The starting design was a 225-residue antibody Fv modelled against TrpR YerC/YecD from Coriobacteriia. Its VH loops sat over the end of a target helix and the short loop that follows, while VL reached a neighbouring stretch of helix and loop.

Target sequence: MTVAGEKNDELGRLLEALCSLETTEEARALLADLCTPREVEDLSQRLEVARMLAAGASYADVSRTTGASSTTVSRVSKCLNGEKGGYRMVLSRLGE

Starting design: VH: QVQLQESGPGLVKPSQTLSLTCSFSGFSLTNPSIAVGWIRQPSGKGLEWLAYILQSDIGYYNPSLKSRLTISKDTSKNQVSLKITSVTAADTAVYFCARIAFGSFDYWGQGTLVTVSS VL: DIQMTQSTSSLSASVGDRVTITCRASQRIDNNLAWYQQKPGKAVKLLIYYASYLESGVPSRFSGSGSGTDYTLTISSLQQEDFATYFCQQNYDGTVTFGQGTKLEIK

Numbering is sequential along each chain; binder residues are labelled VH or VL, and the rest belong to the target. All structures and binding effects described here were predicted by computation, and none was measured in a laboratory.

VH Phe102, in CDR-H3, lay among target Ala54, Leu80, Arg88 and Leu91 and shared a backbone hydrogen bond with Ala54. VH Ser33, VH Tyr52, VH Tyr60 and VL Asp93 hydrogen-bonded to the target backbone at Ala55, Gly56, Ser58 and Tyr59, respectively. VL Tyr49 rested against Arg88, and VL Tyr50 against Asn81. Each mutant was built from and compared with the baseline, meaning the best design up to that point.

VH Phe102→Ala + VL Tyr50→His was predicted to bind far worse, and could not be placed reliably on the target. Alanine removed the ring that had lain against Leu80, Arg88 and Leu91, while histidine offered Asn81 a smaller, more polar face. Lost hydrophobic contact was a likely cause, though the two substitutions were not separated.

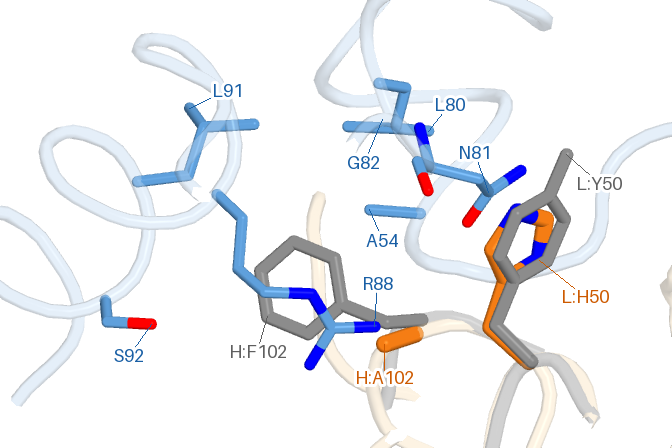
VH Phe102→Ala + VL Tyr50→His laid onto the baseline pose near target Leu80, Asn81, Arg88 and Leu91, with old side chains gray, new ones orange and target residues blue. The close-ups each come from a single predicted structure, whose polar contacts are dashed; only those that persist from model to model count as bonds in the text.

VH Pro32→Ser + VH Ser33→Gly + VL Tyr53→His left predicted binding about the same and was not kept. VH Ser32 added a hydrogen bond to Arg51 and VH Ile58 settled against Asp61, but VH Gly33 lost the backbone bond to Ala55. VL His53, like the tyrosine, only grazed the target. The gains and the loss may have cancelled.

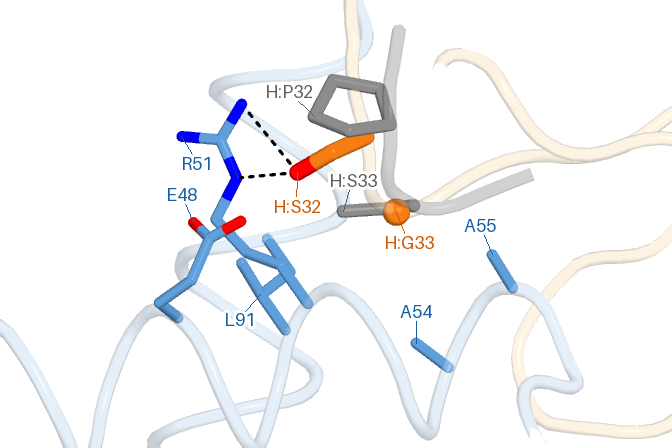
VH Pro32→Ser + VH Ser33→Gly beside target Arg51, Ala54 and Ala55.

VH Tyr60→His + VL Asp93→Gln was predicted to diminish binding greatly, leaving no dependable model of the complex. VH Tyr60 had covered Ala57 and Ser58 and hydrogen-bonded to both the Ser58 backbone and Asp61. Histidine was probably too short to do the same, and glutamine may also have disturbed the bond from VL Asp93 to the Tyr59 backbone.

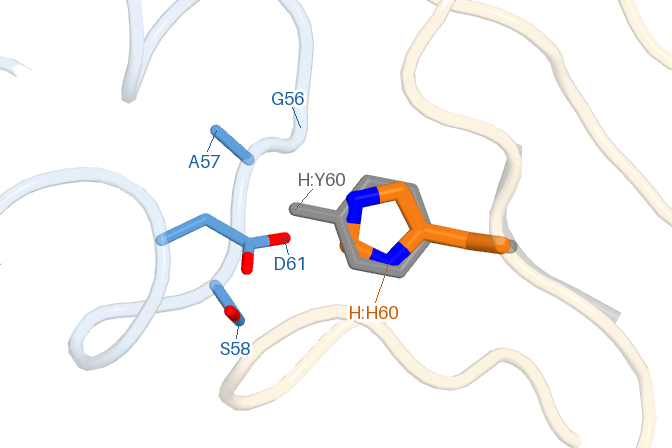
VH Tyr60→His with target Ala57, Ser58 and Asp61.

The mutant VH Thr30→Ser + VH Tyr52→Trp + VL Asp93→Ser was predicted to bind worse. VH Trp52 still lay against Gly56 but, lacking the tyrosine hydroxyl, made no hydrogen bond to its backbone. The short VL Ser93 likewise gave up the bond to Tyr59. VH position 30 had no lasting target contact in either form, so the two lost bonds were the likelier explanation.

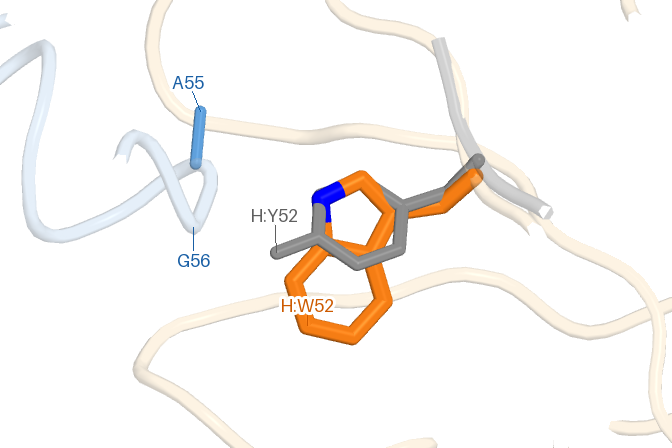
VH Tyr52→Trp next to target Ala55 and Gly56.

With VH Ile34→Tyr + VH Phe102→Tyr + VL Tyr53→Gln, the Fv was predicted to bind worse. VH Tyr102 kept the backbone bond to Ala54 and the contacts with Leu80 and Arg88, but lost Leu91. The other two positions remained marginal to the interface, which suggested that a hydroxyl was a poor fit beside the target's leucines.

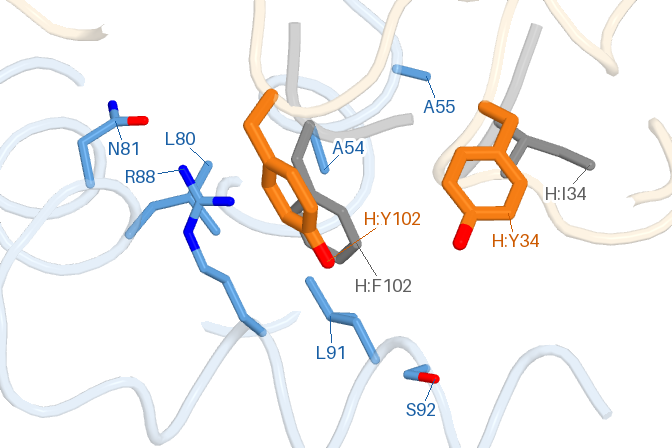
VH Phe102→Tyr + VH Ile34→Tyr with target Ala54, Ala55, Leu80, Arg88 and Leu91.

VH Ile34→Leu + VH Gln55→Ser + VL Tyr53→Phe was predicted to boost binding, and all three substitutions entered the baseline. The contacts did not explain the gain. VH Leu34 brushed Ala55 as isoleucine had, VH Ser55 made no persistent contact, and VL Phe53 kept a faint touch on Asn81 while losing those on Gly82 and Glu83.

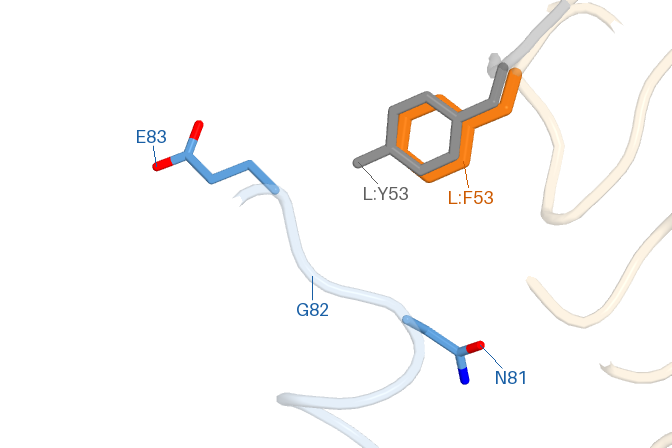
VL Tyr53→Phe near target Asn81, Gly82 and Glu83.

VH Ile58→Thr + VH Tyr60→His + VL Phe53→Ser was predicted to bind much worse than this new baseline, and its position on the target was uncertain. VH Ile58 and VL Phe53 had only skimmed Asp61 and Asn81, respectively. Suspicion therefore fell mainly on the loss of VH Tyr60, with its hydrogen bonds to Ser58 and Asp61.

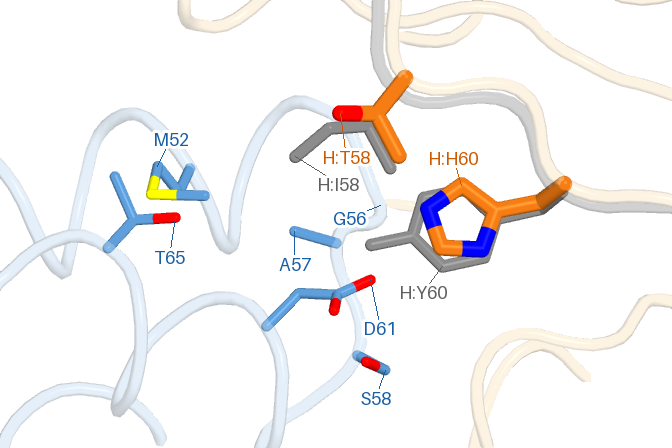
VH Tyr60→His + VH Ile58→Thr overlaid on the baseline pose, with target Ala57, Ser58, Asp61 and Thr65.

Combining VH Asn31→Val + VH Tyr60→Arg was predicted to diminish binding sharply, and no trustworthy pose emerged. Arginine could in principle pair with Asp61, but its flexible chain was probably a poor replacement for a flat ring over Ala57 and Ser58. Changing VH Asn31, which had rested on Gly95, may have added to the cost.

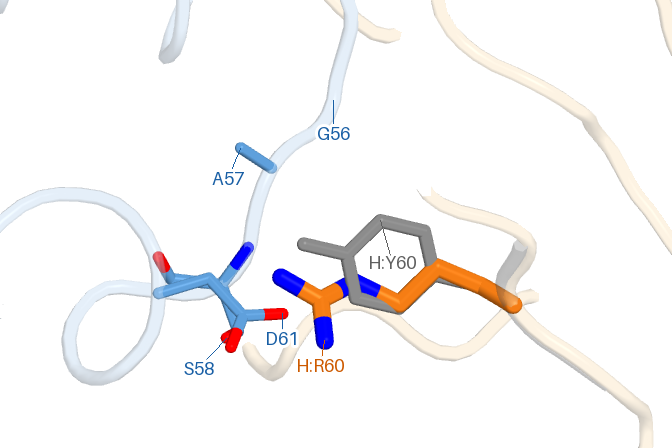
VH Tyr60→Arg placed on the baseline pose beside target Ala57, Ser58 and Asp61.

VH Ser55→Ala + VH Phe102→Arg + VL Asn32→Leu was predicted to bind far worse, with no reliable complex to inspect. Of the replaced residues, only VH Phe102 had made substantial contact. An arginine there would bring a positive charge between Leu80 and Leu91 and close to Arg88, a plausible source of both poor burial and repulsion.

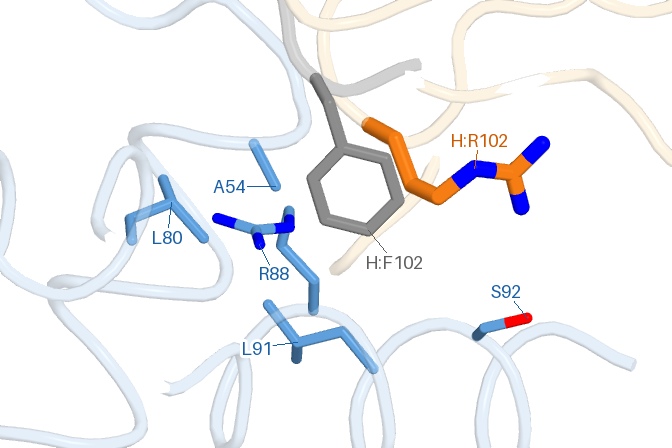
VH Phe102→Arg with target Ala54, Leu80, Arg88 and Leu91.

For VH Phe102→Val + VL Tyr50→Asp, the prediction was much worse binding and an unresolved pose. Valine is hydrophobic, but was probably too short to span the surface from Ala54 to Leu80 and Leu91. Aspartate also removed the VL ring that had lain against Asn81, so either substitution could have contributed.

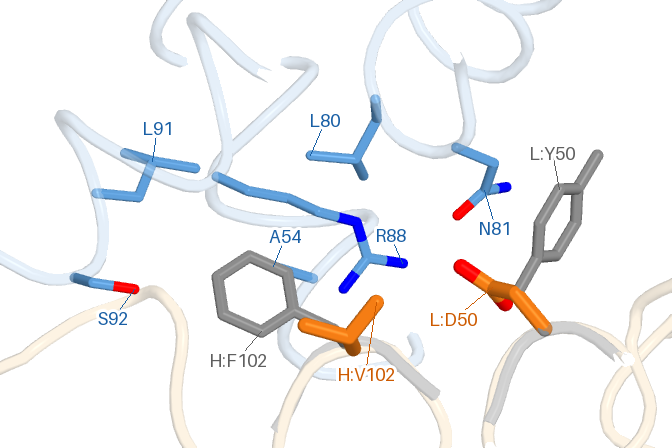
VH Phe102→Val + VL Tyr50→Asp superimposed on the baseline pose, with target Leu80, Asn81, Arg88 and Leu91.

VH Leu34→Val + VH Phe102→Lys + VL Gly94→Thr was predicted to diminish binding severely, and the new contacts could not be assigned. Lysine, like arginine, would put a positive charge in a largely nonpolar site next to Arg88. Threonine also added bulk where VL Gly94 had passed close to Gly56 and Ser58.

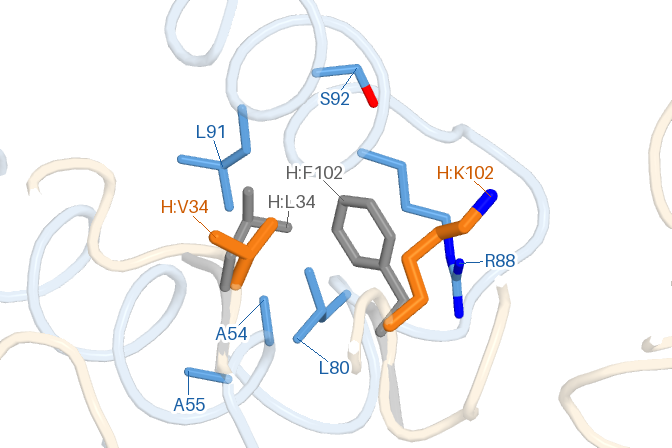
VH Phe102→Lys + VH Leu34→Val laid onto the baseline pose near target Ala55, Leu80, Arg88 and Leu91.

The pair VH Ser33→Gly + VL Gly94→Ser was predicted to bind far worse and gave no credible placement. VH Ser33 had made a backbone bond to Ala55, yet glycine there had been tolerated earlier alongside different substitutions. That pointed tentatively to VL position 94, where a side chain might crowd the target loop or alter the shape of CDR-L3.

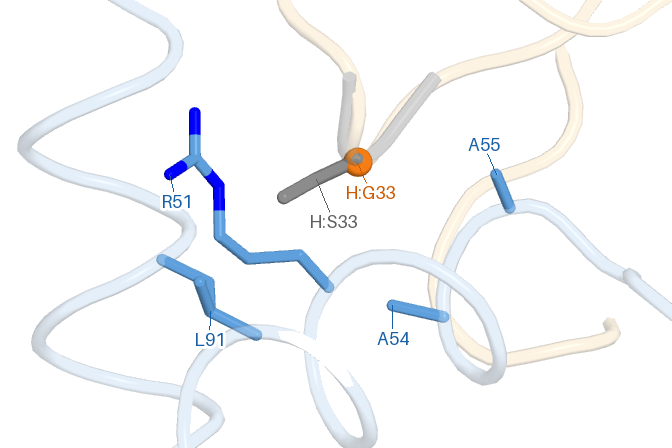
VH Ser33→Gly with target Arg51, Ala54 and Ala55.

VH Ser33→Tyr + VH Ala35→Phe + VH Ala101→Trp was predicted to diminish binding greatly, with no well-defined pose. Small residues lying at Ala54 and Ala55 had all become large aromatics. Together they probably held the VH loops away from the helix end, although no single one could be blamed.

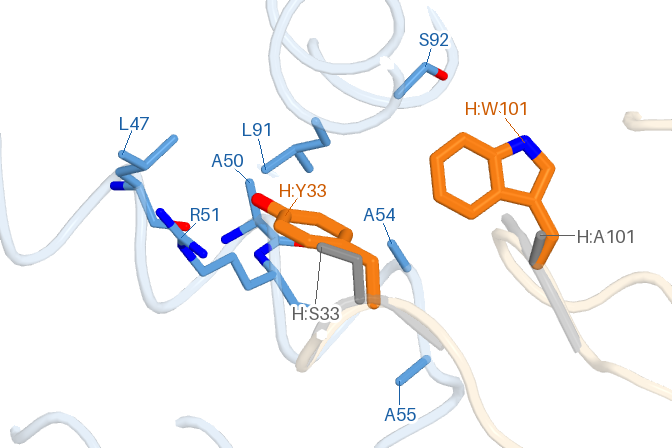
VH Ser33→Tyr + VH Ala101→Trp overlaid on the baseline pose, with target Arg51, Ala54, Ala55 and Leu91.

An Fv carrying VH Pro32→Tyr + VH Tyr52→Leu + VH Tyr60→Thr was predicted to bind much worse, and its orientation was left in doubt. Both CDR-H2 tyrosines that had hydrogen-bonded to the Gly56–Ser58 loop were gone: leucine has no hydroxyl, and threonine's has far less reach. The larger residue at VH position 32 may also have upset the contact with Arg51.

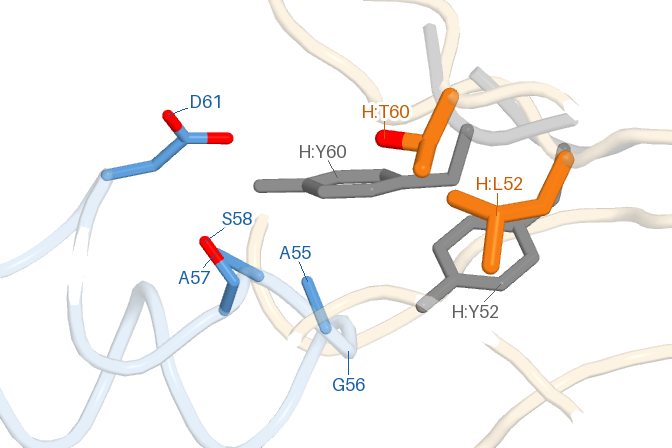
VH Tyr60→Thr + VH Tyr52→Leu beside target Gly56, Ala57, Ser58 and Asp61.

VH Ile100→Phe + VL Asn32→Leu was predicted to bind better and became the baseline. VH Phe100 pressed against Ala55 and Gly56, whereas isoleucine had only brushed Ala54 and Ala55. VL Leu32 touched Tyr59 and Asn81 lightly, but nearby VL Asp30 gained a backbone hydrogen bond to Asn81, and VL Tyr50 extended its contact to Leu80 and Arg88. In exchange, Ala55 lost its bond with VH Ser33 and its contact with VH Ala35, and VL Tyr49 left Arg88. The Fv appeared to have shifted, and the gain could have come from either substitution.

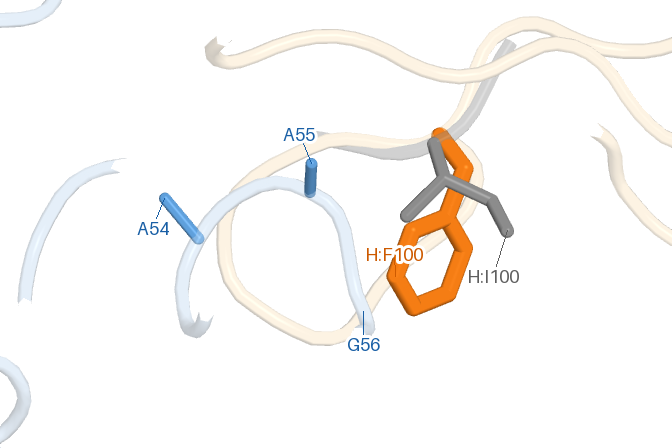
VH Ile100→Phe with target Ala54, Ala55 and Gly56.

VH Phe100→Ile + VH Gly103→Ala + VL Phe53→Tyr was predicted to boost binding further and was carried forward. VH Ala103 formed a backbone hydrogen bond with Ala54, which glycine had scarcely reached, perhaps because alanine stiffened CDR-H3. VL Tyr53 kept the contacts with Asn81 and Arg88 that phenylalanine had by then acquired, and added hydrogen bonds to the backbone of Asn81 and Gly82. The same tyrosine had only grazed this region in the starting design, so its value seemed to depend on its surroundings. VH Ile100 held on to Ala55 but not Gly56. Elsewhere, VH Ser33 met Arg51, VH Ala35 regained Ala55 and VH Ile58 met Asp61, while VH Asn31 left Gly95.

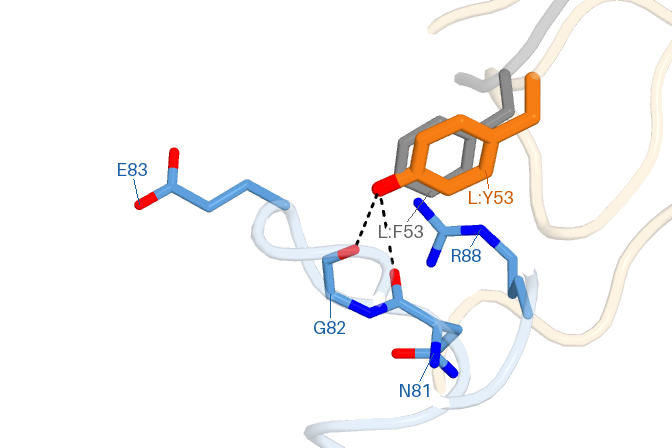
VL Phe53→Tyr with target Asn81, Gly82, Glu83 and Arg88.

VH Pro32→Glu + VL Tyr50→Trp + VL Tyr53→Gln was predicted to bind worse. VH Glu32 stayed against Arg51 but brought its negative charge close to Glu48. VL Gln53 retained only the Arg88 contact, losing the bonds to Asn81 and Gly82. VL Trp50 kept the same partners as tyrosine, although VH Phe102 lost Leu80. Repulsion and lost contacts probably outweighed the return of the backbone bond between VH Ser33 and Ala55.

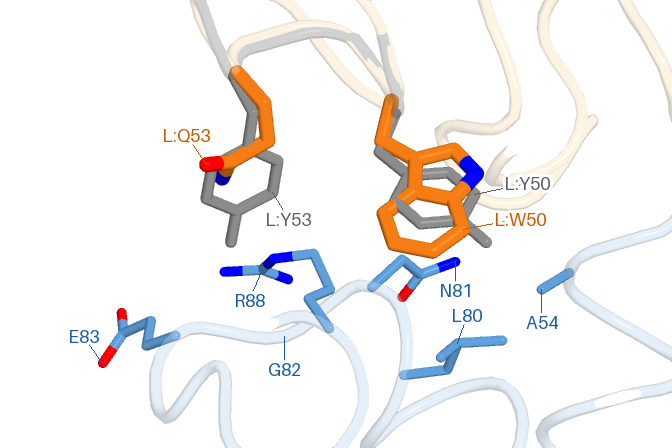
VL Tyr50→Trp + VL Tyr53→Gln near target Leu80, Asn81, Gly82 and Arg88.

After VH Ala101→Phe + VL Glu55→Gln + VL Asn91→His, predicted binding was essentially unchanged, and the baseline stayed. VH Phe101 made new contact across Ala54, Leu91 and Ser92, and VH Ser33 recovered its bond to Ala55. As before, VL position 55 had no stable contact and VL position 91 only skimmed Gly56. It was not evident why the added contacts brought no benefit.

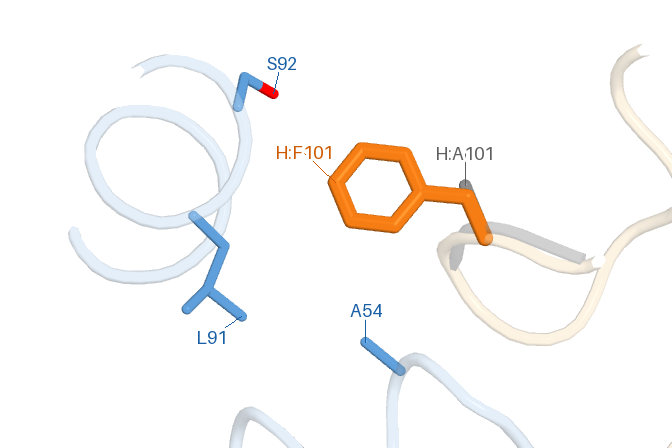
VH Ala101→Phe with target Ala54, Leu91 and Ser92.

The best design overall was the baseline produced by VH Phe100→Ile + VH Gly103→Ala + VL Phe53→Tyr. It was predicted to bind far better than the starting design, with a confidently modelled interface. Because VH Ile100 and VL Tyr53 had been restored, its net substitutions were VH Ile34→Leu + VH Gln55→Ser + VH Gly103→Ala + VL Asn32→Leu.

Final design: VH: QVQLQESGPGLVKPSQTLSLTCSFSGFSLTNPSLAVGWIRQPSGKGLEWLAYILSSDIGYYNPSLKSRLTISKDTSKNQVSLKITSVTAADTAVYFCARIAFASFDYWGQGTLVTVSS VL: DIQMTQSTSSLSASVGDRVTITCRASQRIDNLLAWYQQKPGKAVKLLIYYASYLESGVPSRFSGSGSGTDYTLTISSLQQEDFATYFCQQNYDGTVTFGQGTKLEIK

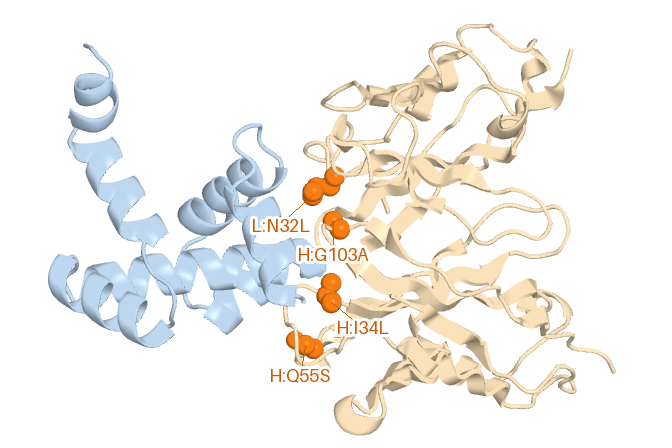
The whole final complex, with the target pale blue, the binder pale orange and side chains that differ from the start as orange spheres.

Against this target, the predictions favored a plain aromatic ring in the patch formed by Ala54, Leu80, Arg88 and Leu91, supplied by VH Phe102. They also favored hydrogen bonds to exposed target backbone: VH Tyr52 to Gly56, VH Tyr60 to Ser58 (with a further bond to Asp61), VL Asp93 to Tyr59, and the main chain of VH Phe102 and VH Ala103 to Ala54. Around Asn81 and Arg88, the preferred arrangement had the rings of VL Tyr50 and VL Tyr53 against the target, the latter bonding to the Asn81 and Gly82 backbone, with VL Leu32 at the edge.

Since substitutions always came in groups, the things to avoid were inferred from patterns. The predictions disfavored mutants with small, positively charged or hydroxyl-bearing residues at VH 102, those that replaced VH Tyr52, VH Tyr60 or VL Asp93, and those with a side chain at VL 94. They also argued against an acid at VH 32 near target Glu48, and against crowding several large rings around target Ala54 and Ala55, although a single phenylalanine at VH 100 or VH 101 was accommodated.